# Reading an Interface: A Nanobody Against a HicB-like Antitoxin

## The target and its site

The target is a HicB-like antitoxin domain-containing protein from the unclassified Parcubacteria group; the sequence used may be only one domain of it. HicB antitoxins typically neutralise a partner toxin, HicA, which cleaves RNA.

Target sequence: MTRNIKVNKKIKMEVETLYGTFQVILEPEPDMGGYMVTVPKRPDVISWGKTQAHARRMAKEAIECSVEGEMLITFEKEGIVTIKKQRLSLA

The binder is a nanobody, a single antibody domain that reaches its target mainly through three loops, CDR1, CDR2 and CDR3. Residues are numbered sequentially along each chain.

Starting binder sequence: EVQLVESGGGLVQTGDSLRLSCAASGSNYPPLLMAWFRQAPGKQRELVARVDNEGDTDYADFAKVRFTISRDTAKQTVYLQMSSLRPEDTAVYYCAVLYLPFKYWGQGTQVTVSS

Backbone model:
Amino acid sequence: MTRNIKVNKKIKMEVETLYGTFQVILEPEPDMGGYMVTVPKRPDVISWGKTQAHARRMAKEAIECSVEGEMLITFEKEGIVTIKKQRLSLA
Amino acid sequence: EVQLVESGGGLVQTGDSLRLSCAASGSNYPPLLMAWFRQAPGKQRELVARVDNEGDTDYADFAKVRFTISRDTAKQTVYLQMSSLRPEDTAVYYCAVLYLPFKYWGQGTQVTVSS
């Protein structure tokens, strides 16, 4: 029996966060290994994990960081809080 | 724009050692992953070794004993220490990095191992 079709290896899952449940797409990185993480409802969220479990955890953290950042910017604009900014390293 | 510069290749004899270096520039942040690949004539490019930003490494089976990958995050540089080189290690060695979500490749450095 012959398989004639290559299938996209995207993995769709739901990730529970403090701010709701989000659909997340994991896509194997063909050269470097692991899984690239994207979130359709939040295009600014991009992450990576060495395993599916690690990628799921990274997705949750990235989504929560994105939501919290958006909330803090809104609060600062309305004068509710003052955000202490500094340059961040991605290490 | 992210650029990668490999160095350290050359012509050596069976049994020799070489150290390859790859410096990343064009970003103030360290890449998530740095890796070495190789491609011999007529063959597909294959992973040699990978190191992440926590220092965890992964090696192809052929490289586990003879090669060591390391990185210097402050210099944004990855190294490949190659020992006990054999003629079958002859290839162009490429540096690659992952700066989410983009992957970047160097131009390659030739390693030739003679008998």
């Amino acid at each position: 029996m012959t398989r004639n079709i290559k299938v996209n290896k995207k993995i769709k899952m739901e990730v529970e966060t403090l701010y709701g449940t989000f659909q997340v797409i994991l896509e194997p990185e063909p050269d470097m290994g692991g899984y690239m993480v994207t979130v359709p409802k939040r295009p600014d969220v991009i992450s990576w994990g060495k395993t599916q479990a690690h990628a799921r955890r990274m997705a949750k953290e990235a989504i929560e960081c994105s939501v919290e950042g958006e909330m803090l910017i809104t609060f600062e604009k309305e004068g509710i809080v003052t955000i202490k900014k500094q340059r961040l390293s991605l290490a | 724009e992210v650029q990668l510069v490999e160095s350290g290749g050359g012509l050596v004899q069976t049994g020799d050692s070489l150290r390859l270096s790859c410096a990343a520039s064009g970003s103030n942040y360290p890449p998530l992953l740095m890796a070495w690949f190789r491609q011999a004539p007529g063959k597909q490019r294959e992973l040699v070794a990978r190191v992440d930003n926590e220092g965890d490494t992964d090696y192809a089976d052929f490289a586990k004993v003879r090669f060591t990958i390391s990185r210097d995050t402050a210099k944004q540089t990855v190294y490949l220490q190659m020992s006990s080189l054999r003629p079958e290690d002859t290839a162009v060695y490429y540096c690659a990095v992952l700066y989410l979500p983009f992957k970047y490749w160097g131009q390659g450095t030739q390693v030739t191992v003679s008998s």

The site has three characters. Its centre is hydrophobic, with the target's Met32, Met36, Ile46 and Trp48. One edge is acidic, with Glu29 and Asp31. Elsewhere lie the basic Lys50 and a helical stretch containing His54, Met58 and Glu61.

In the starting design, the binder's Leu32, Leu33, Leu98 and Leu100 cover the hydrophobic centre, with Ala35 against Met32 and Pro101 against Ile46. Binder Lys103 forms salt bridges with Glu29 and Asp31, Arg50 hydrogen-bonds to the backbone of Met32, and Asp56 pairs with Lys50. The framework residues Phe37 and Trp105 add contacts around Asp31.

The structures are modelled, and the effects on binding, however plausible, are predicted and not measured. Each candidate below is compared with the parent, meaning the best design so far; the first parent is the starting design.

## The outer first loop and the acidic edge

The first candidate carries one mutation, tyrosine 29 to phenylalanine, in CDR1. It removes a hydroxyl but keeps the aromatic ring. Tyr29 has no steady contact with the target. The candidate ranks level with the parent, which is kept. Phe29 makes no steady contact either, so there is little at the interface for the lost hydroxyl to disturb.

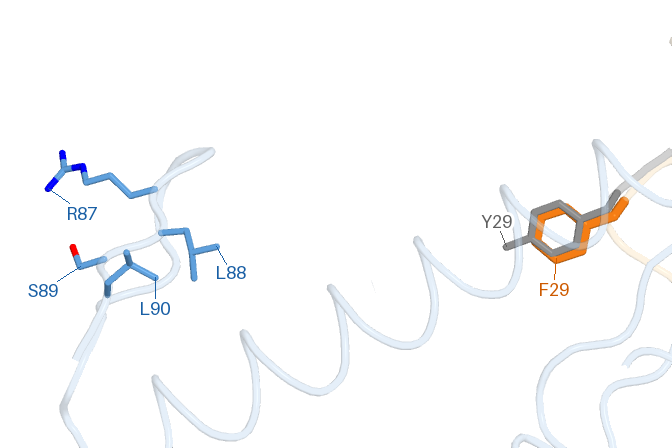
Close-up of tyrosine 29 to phenylalanine, with the old side chain in gray, the new one in orange and the target's Arg87, Leu88, Ser89 and Leu90 in blue. Each close-up shows one of several predicted models, with close polar atoms joined by dashes; the description keeps to bonds found in a majority of the models.

The next candidate pairs aspartate 52 to tryptophan in CDR2 with lysine 103 to asparagine in CDR3. Asp52 has no steady contact, whereas Lys103 lies against the target's Glu29 and Asp31 and is salt-bridged to both. Predicted affinity falls sharply, and the parent stays. The model offers no reliable placement, so new contacts cannot be read. Losing the positive charge beside two acids probably contributes, though the tryptophan may too.

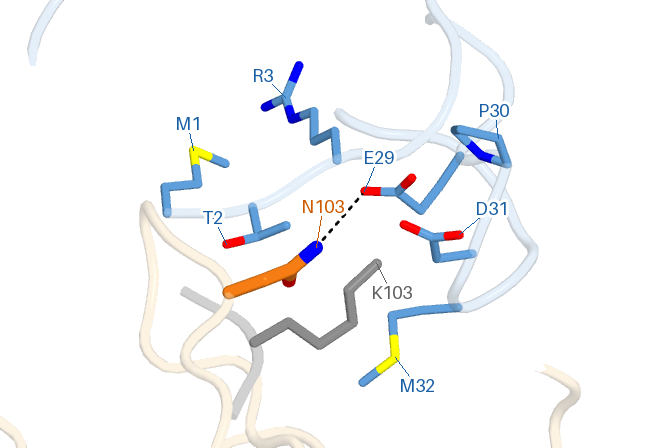
Close-up of lysine 103 to asparagine, with the target's Met1, Thr2, Arg3, Glu29, Pro30, Asp31 and Met32.

Back in CDR1, asparagine 28 to serine exchanges one small polar side chain for another. Asn28 makes no steady contact with the target. The predicted effect is negligible, and the parent is unchanged. Ser28 makes no steady contact either, which fits a position outside the working interface.

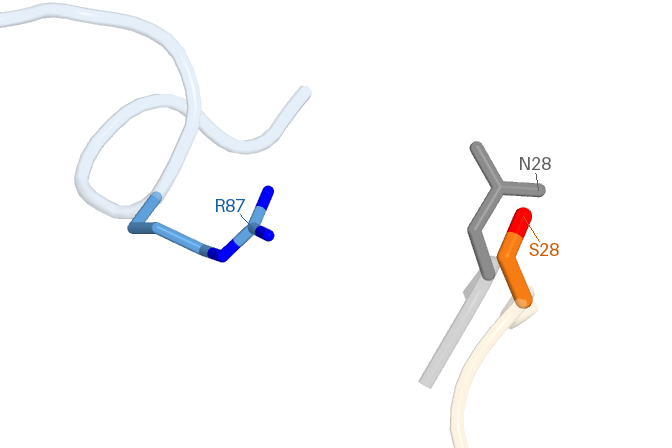
Close-up of asparagine 28 to serine, with the target's Arg87.

## The hydrophobic centre and its charged rim

Four mutations now come together: tyrosine 29 to asparagine, aspartate 52 to phenylalanine, glutamate 54 to glutamine and leucine 100 to phenylalanine. Only Leu100 has steady contacts in the parent, against the target's Met36 and Ser47. This candidate is a poorer predicted binder and is set aside. Its pose is too uncertain to show what replaces those contacts. The larger, flat ring at position 100 may fit less well, but the four changes cannot be separated.

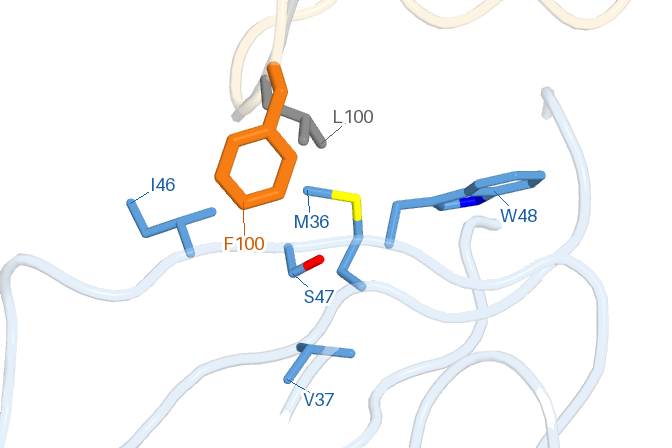
Close-up of leucine 100 to phenylalanine, the variant laid onto the earlier design's pose, with the target's Met36, Val37, Ile46, Ser47 and Trp48.

Another group of four combines leucine 32 to lysine, alanine 35 to tyrosine, proline 101 to phenylalanine and lysine 103 to arginine. In the parent, Leu32 rests on the target's Trp48, Ala35 on Met32 and Pro101 on Ile46, while Lys103 holds the acidic pair. The combination is expected to hurt binding badly, and the parent remains. No trustworthy pose emerges. Arginine keeps the positive charge, so charge at position 103 is clearly not sufficient by itself; the added bulk at position 35 is one plausible problem among several.

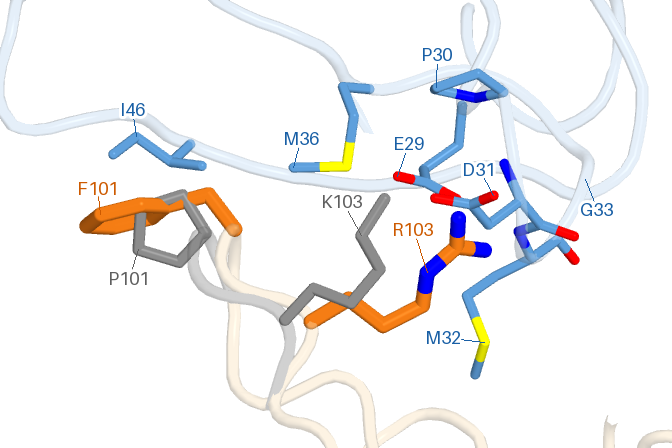
Close-up of lysine 103 to arginine and proline 101 to phenylalanine, the variant laid onto the earlier design's pose, with the target's Glu29, Pro30, Asp31, Met32, Gly33, Met36 and Ile46.

The following candidate joins leucine 32 to tryptophan, alanine 35 to phenylalanine, valine 97 to methionine and lysine 103 to tyrosine. Val97 only grazes the target's Met32; the other three original residues have the roles just described. Predicted affinity drops heavily, so nothing is carried forward. The new contacts remain unresolved. Tyrosine cannot supply lysine's positive charge to the acidic edge, a likely part of the loss, but three other side chains grow at the same time.

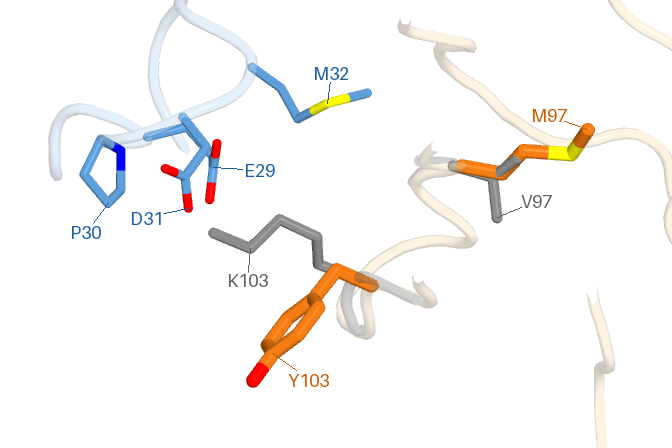
Close-up of lysine 103 to tyrosine and valine 97 to methionine, the variant laid onto the earlier design's pose, with the target's Glu29, Pro30, Asp31 and Met32.

Next come proline 30 to glutamate and leucine 33 to methionine, both in CDR1. Pro30 touches nothing steadily, while Leu33 lies against the target's Met32 and Trp48. The candidate and its parent rank about equally, and the parent is retained. Met33 keeps both of Leu33's contacts, Glu30 makes none, and the binder's Arg50 and Leu98 gain packing on Met32. Methionine is also hydrophobic and unringed, which probably lets it stand in for leucine.

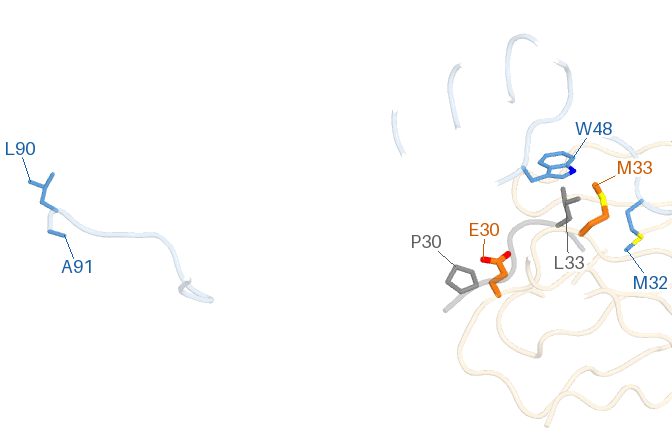
Close-up of leucine 33 to methionine and proline 30 to glutamate, with the target's Met32, Trp48, Leu90 and Ala91.

## Arg50 and the second loop

A single mutation in CDR2, arginine 50 to phenylalanine, replaces a long, charged side chain with an aromatic one. Arg50 hydrogen-bonds to the backbone of the target's Met32. This candidate ranks far lower, and the parent stays. No dependable pose is available for Phe50. Its side chain cannot form a hydrogen bond of that kind, which is the likeliest reason for the loss.

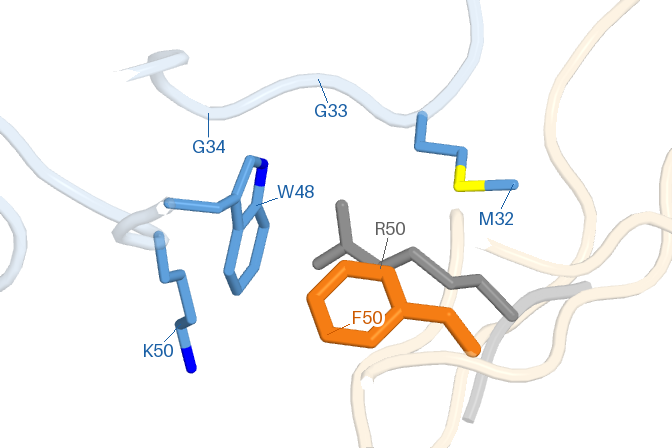
Close-up of arginine 50 to phenylalanine, with the target's Met32, Gly33, Gly34, Trp48 and Lys50.

Four mutations follow: leucine 33 to aspartate, arginine 50 to valine, proline 101 to tyrosine and lysine 103 to glutamate. They replace the residues contacting Met32 and Trp48, the Met32 backbone, Ile46 and the acidic edge, respectively. The set is expected to reduce affinity greatly, and it is dropped. Its placement is unclear. Glutamate would bring negative charge towards the target's Glu29 and Asp31, a probable source of repulsion, though no one change can be blamed alone.

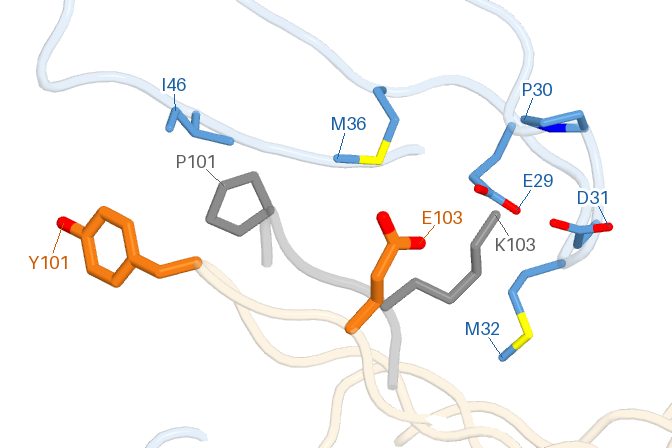
Close-up of proline 101 to tyrosine and lysine 103 to glutamate, the variant laid onto the earlier design's pose, with the target's Glu29, Pro30, Asp31, Met32, Met36 and Ile46.

Asparagine 53 to isoleucine, tried alone, turns a polar CDR2 side chain hydrophobic. Asn53 has no steady partner on the target. Predicted binding is essentially the same, so the parent is not replaced. Ile53 finds no steady partner either, and greasiness without a contact would not be expected to add much.

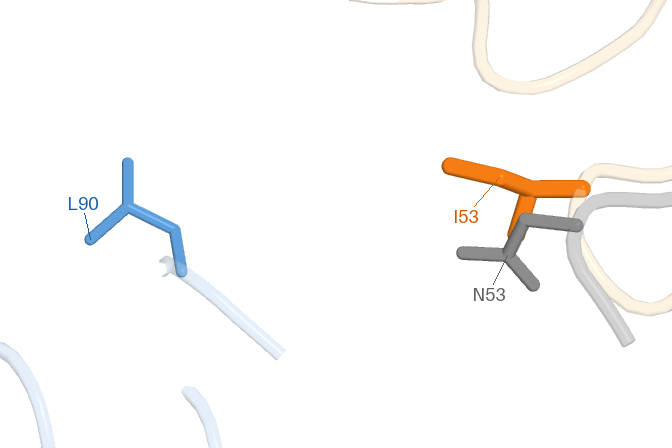
Close-up of asparagine 53 to isoleucine, with the target's Leu90.

## The first loop over Met32 and Trp48

Leucine 33 to histidine tests the hydrophobic centre with a single change. Leu33 packs against the target's Met32 and Trp48. The mutation makes for a poorer predicted binder, and leucine is kept. The pose is not settled enough to assign contacts to His33. A more polar ring is probably a weaker match for this greasy pocket.

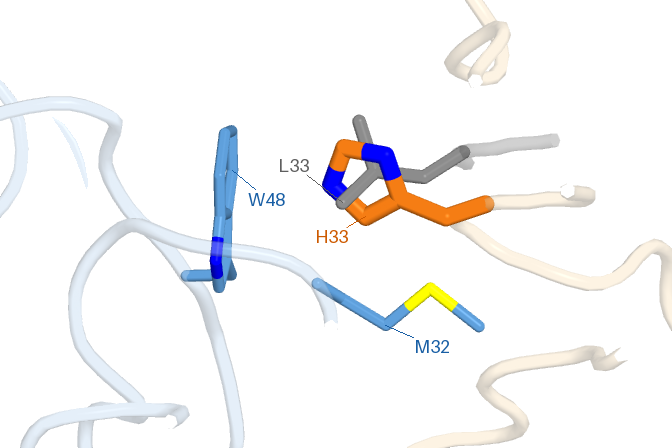
Close-up of leucine 33 to histidine, with the target's Met32 and Trp48.

Tyrosine 29 to aspartate is now joined with alanine 35 to phenylalanine. Tyr29 has no steady contact, but the small Ala35 sits against the target's Met32. Predicted affinity falls a long way, and the parent survives. The modelled arrangement is again unreliable. Crowding by the much larger Phe35 is a reasonable suspicion, although the new charge at position 29 could also matter.

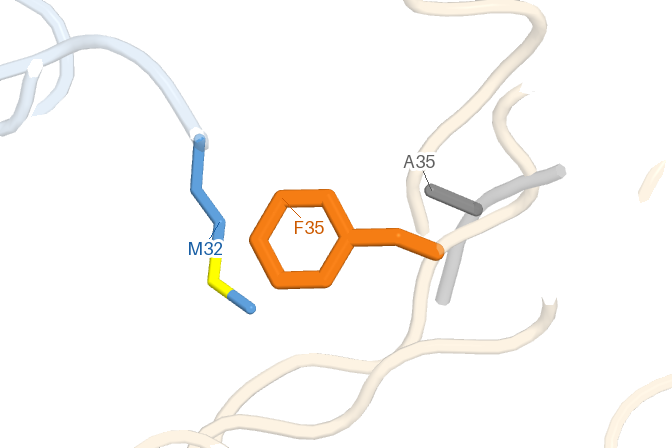
Close-up of alanine 35 to phenylalanine, with the target's Met32.

Returning to position 33, leucine to phenylalanine keeps the side chain hydrophobic but adds a ring. The residue being replaced is the same Leu33 that covers Met32 and Trp48. The mutation is expected to hurt, and the parent holds its place. Phe33 has no clear pose. Since methionine is tolerated here, the bulk or shape of the ring, rather than any lack of hydrophobicity, is the likelier difficulty.

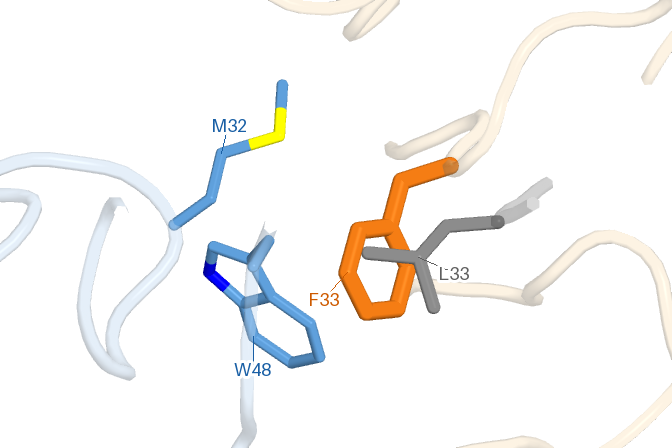
Close-up of leucine 33 to phenylalanine, with the target's Met32 and Trp48.

## The loops near Ile46

This candidate combines asparagine 53 to isoleucine with proline 101 to lysine. Asn53 has no steady contact; Pro101 packs on the target's Ile46. Here the candidate ranks higher and becomes the new parent, carrying both mutations forward. Lys101 still packs on Ile46, and Ile53 lightly meets Met58. Elsewhere, the binder's Leu32 gains Ile46, Asp52 gains Trp48 and Glu54 gains a hydrogen bond to His54, while Ala35 loses Met32 and Leu100 loses its packing on Met36 and Ser47. Isoleucine 53 alone made no difference, so the gain seems to need lysine 101, by itself or with Ile53.

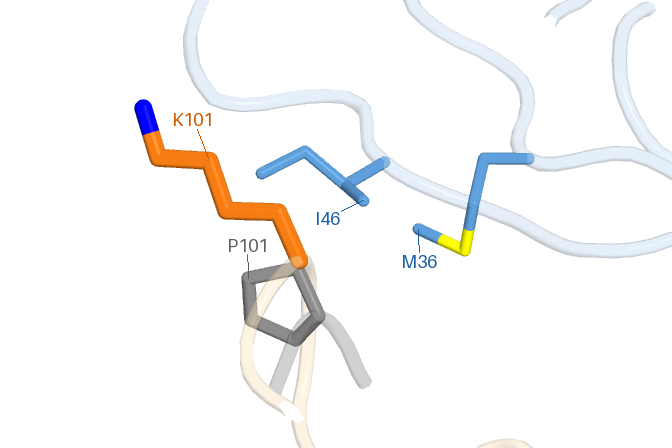
Close-up of proline 101 to lysine, with the target's Met36 and Ile46.

In this new parent, leucine 32 to asparagine puts a polar side chain where Leu32 covers the target's Ile46, Ser47 and Trp48. The candidate ranks lower, and Leu32 remains. Asn32 stays near all three residues but only grazes them. Its polar amide is probably a poor substitute for leucine's hydrophobic surface.

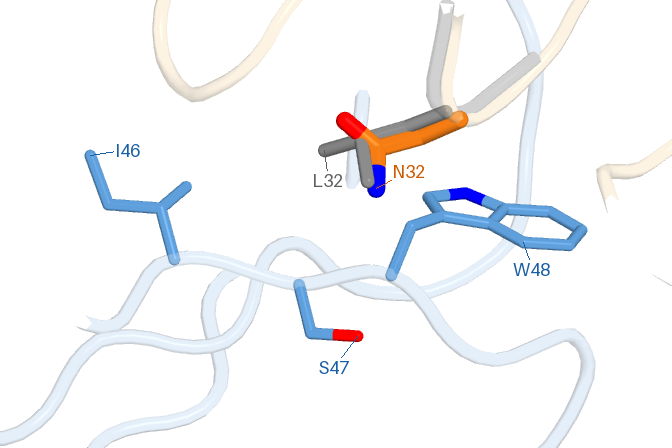
Close-up of leucine 32 to asparagine, with the target's Ile46, Ser47 and Trp48.

## The loop ends and the ring of leucines

Tyrosine 29 to glycine removes an entire side chain from CDR1, one that has no steady contact with the target. The mutation is expected to enhance affinity, and the candidate becomes the parent, now with Gly29. Glycine makes no steady contact either. The contacts therefore do not explain the gain.

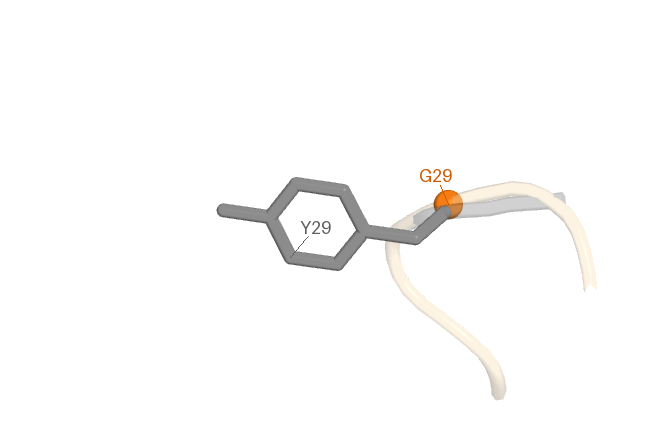
Close-up of tyrosine 29 to glycine, with no target residue close enough to be drawn.

The next set is leucine 33 to methionine, aspartate 58 to asparagine, leucine 98 to phenylalanine and leucine 100 to tyrosine. Leu33 covers the target's Met32 and Trp48; Leu98 packs on Glu29, Met32, Met36 and Trp48. Asp58 lightly touches Lys50, and Leu100 does the same with Met36 and Ile46. Predicted affinity falls steeply, leaving the parent in place. No firm pose shows the replacements at work. Methionine 33 was tolerated earlier, so suspicion shifts to the other three, perhaps to the ring at the well-buried position 98, but they are not separated.

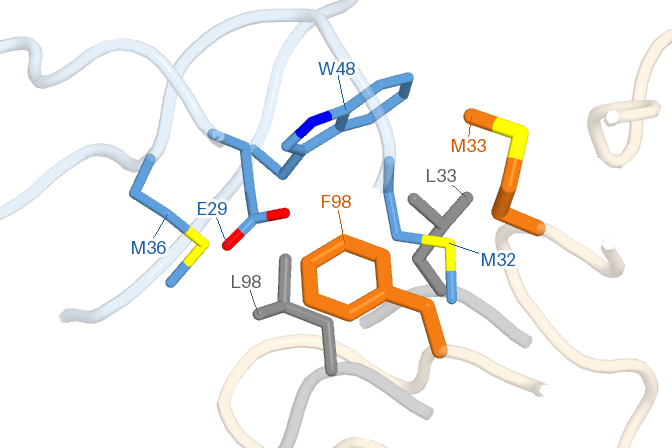
Close-up of leucine 98 to phenylalanine and leucine 33 to methionine, with the target's Glu29, Met32, Met36 and Trp48.

Another candidate takes proline 31 to isoleucine, threonine 57 to proline, leucine 100 to glycine and phenylalanine 102 to glycine. Of the four original residues, only Leu100 approaches the target, lightly touching Met36 and Ile46. This is a better predicted binder, and all four mutations are kept. Gly100 still makes those light touches, and the other three new residues have no steady contact. The binder's Ala35 regains Met32, while Leu32 loses Trp48. These modest shifts do not clearly account for the gain, and no single mutation can claim it.

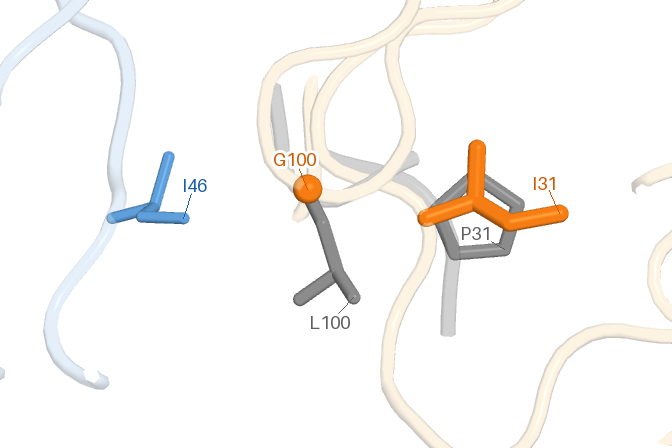
Close-up of leucine 100 to glycine and proline 31 to isoleucine, with the target's Ile46.

## The complete interface

The last candidate is the best design overall, and it ranks far above the starting design in predicted binding.

Final binder sequence: EVQLVESGGGLVQTGDSLRLSCAASGSNGPILLMAWFRQAPGKQRELVARVDIEGDPDYADFAKVRFTISRDTAKQTVYLQMSSLRPEDTAVYYCAVLYGKGKYWGQGTQVTVSS

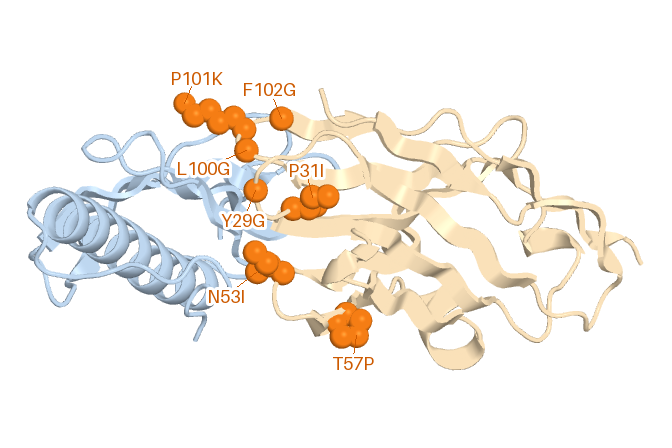
The whole final complex, with the target in pale blue, the binder in pale orange and the side chains that differ from the start as orange spheres.

## What this target wants from a binder

The predictions favor a hydrophobic centre with a few well-placed charges. At position 33, leucine or methionine suits Met32 and Trp48, while histidine and phenylalanine do worse. At position 32, leucine is preferred over asparagine near Ile46 and Ser47. Leu98 covers much of the centre and is best kept, although its replacement was tried only in company. Ala35 is best left small: every larger residue there came with a steep predicted loss, but always alongside other mutations.

Arg50 has the clearest polar role, its side chain hydrogen-bonding to the backbone of Met32. Lys103 suits the acidic Glu29 and Asp31; all its replacements fared badly, though never alone. Lysine at position 101 appears favorable beside Ile46. An acid near Lys50 also makes sense: Asp56 forms that salt bridge at the start and Asp58 at the end. Glu54 gains His54 and Met58 but sits close to the like-charged Glu61, a possible spot for further work.

What to avoid is polarity or ring-shaped bulk at position 33, loss of the arginine at position 50, and negative charge facing the acidic edge. Positions without steady contacts still deserve testing, since glycine 29 is predicted to help for reasons the contacts do not reveal.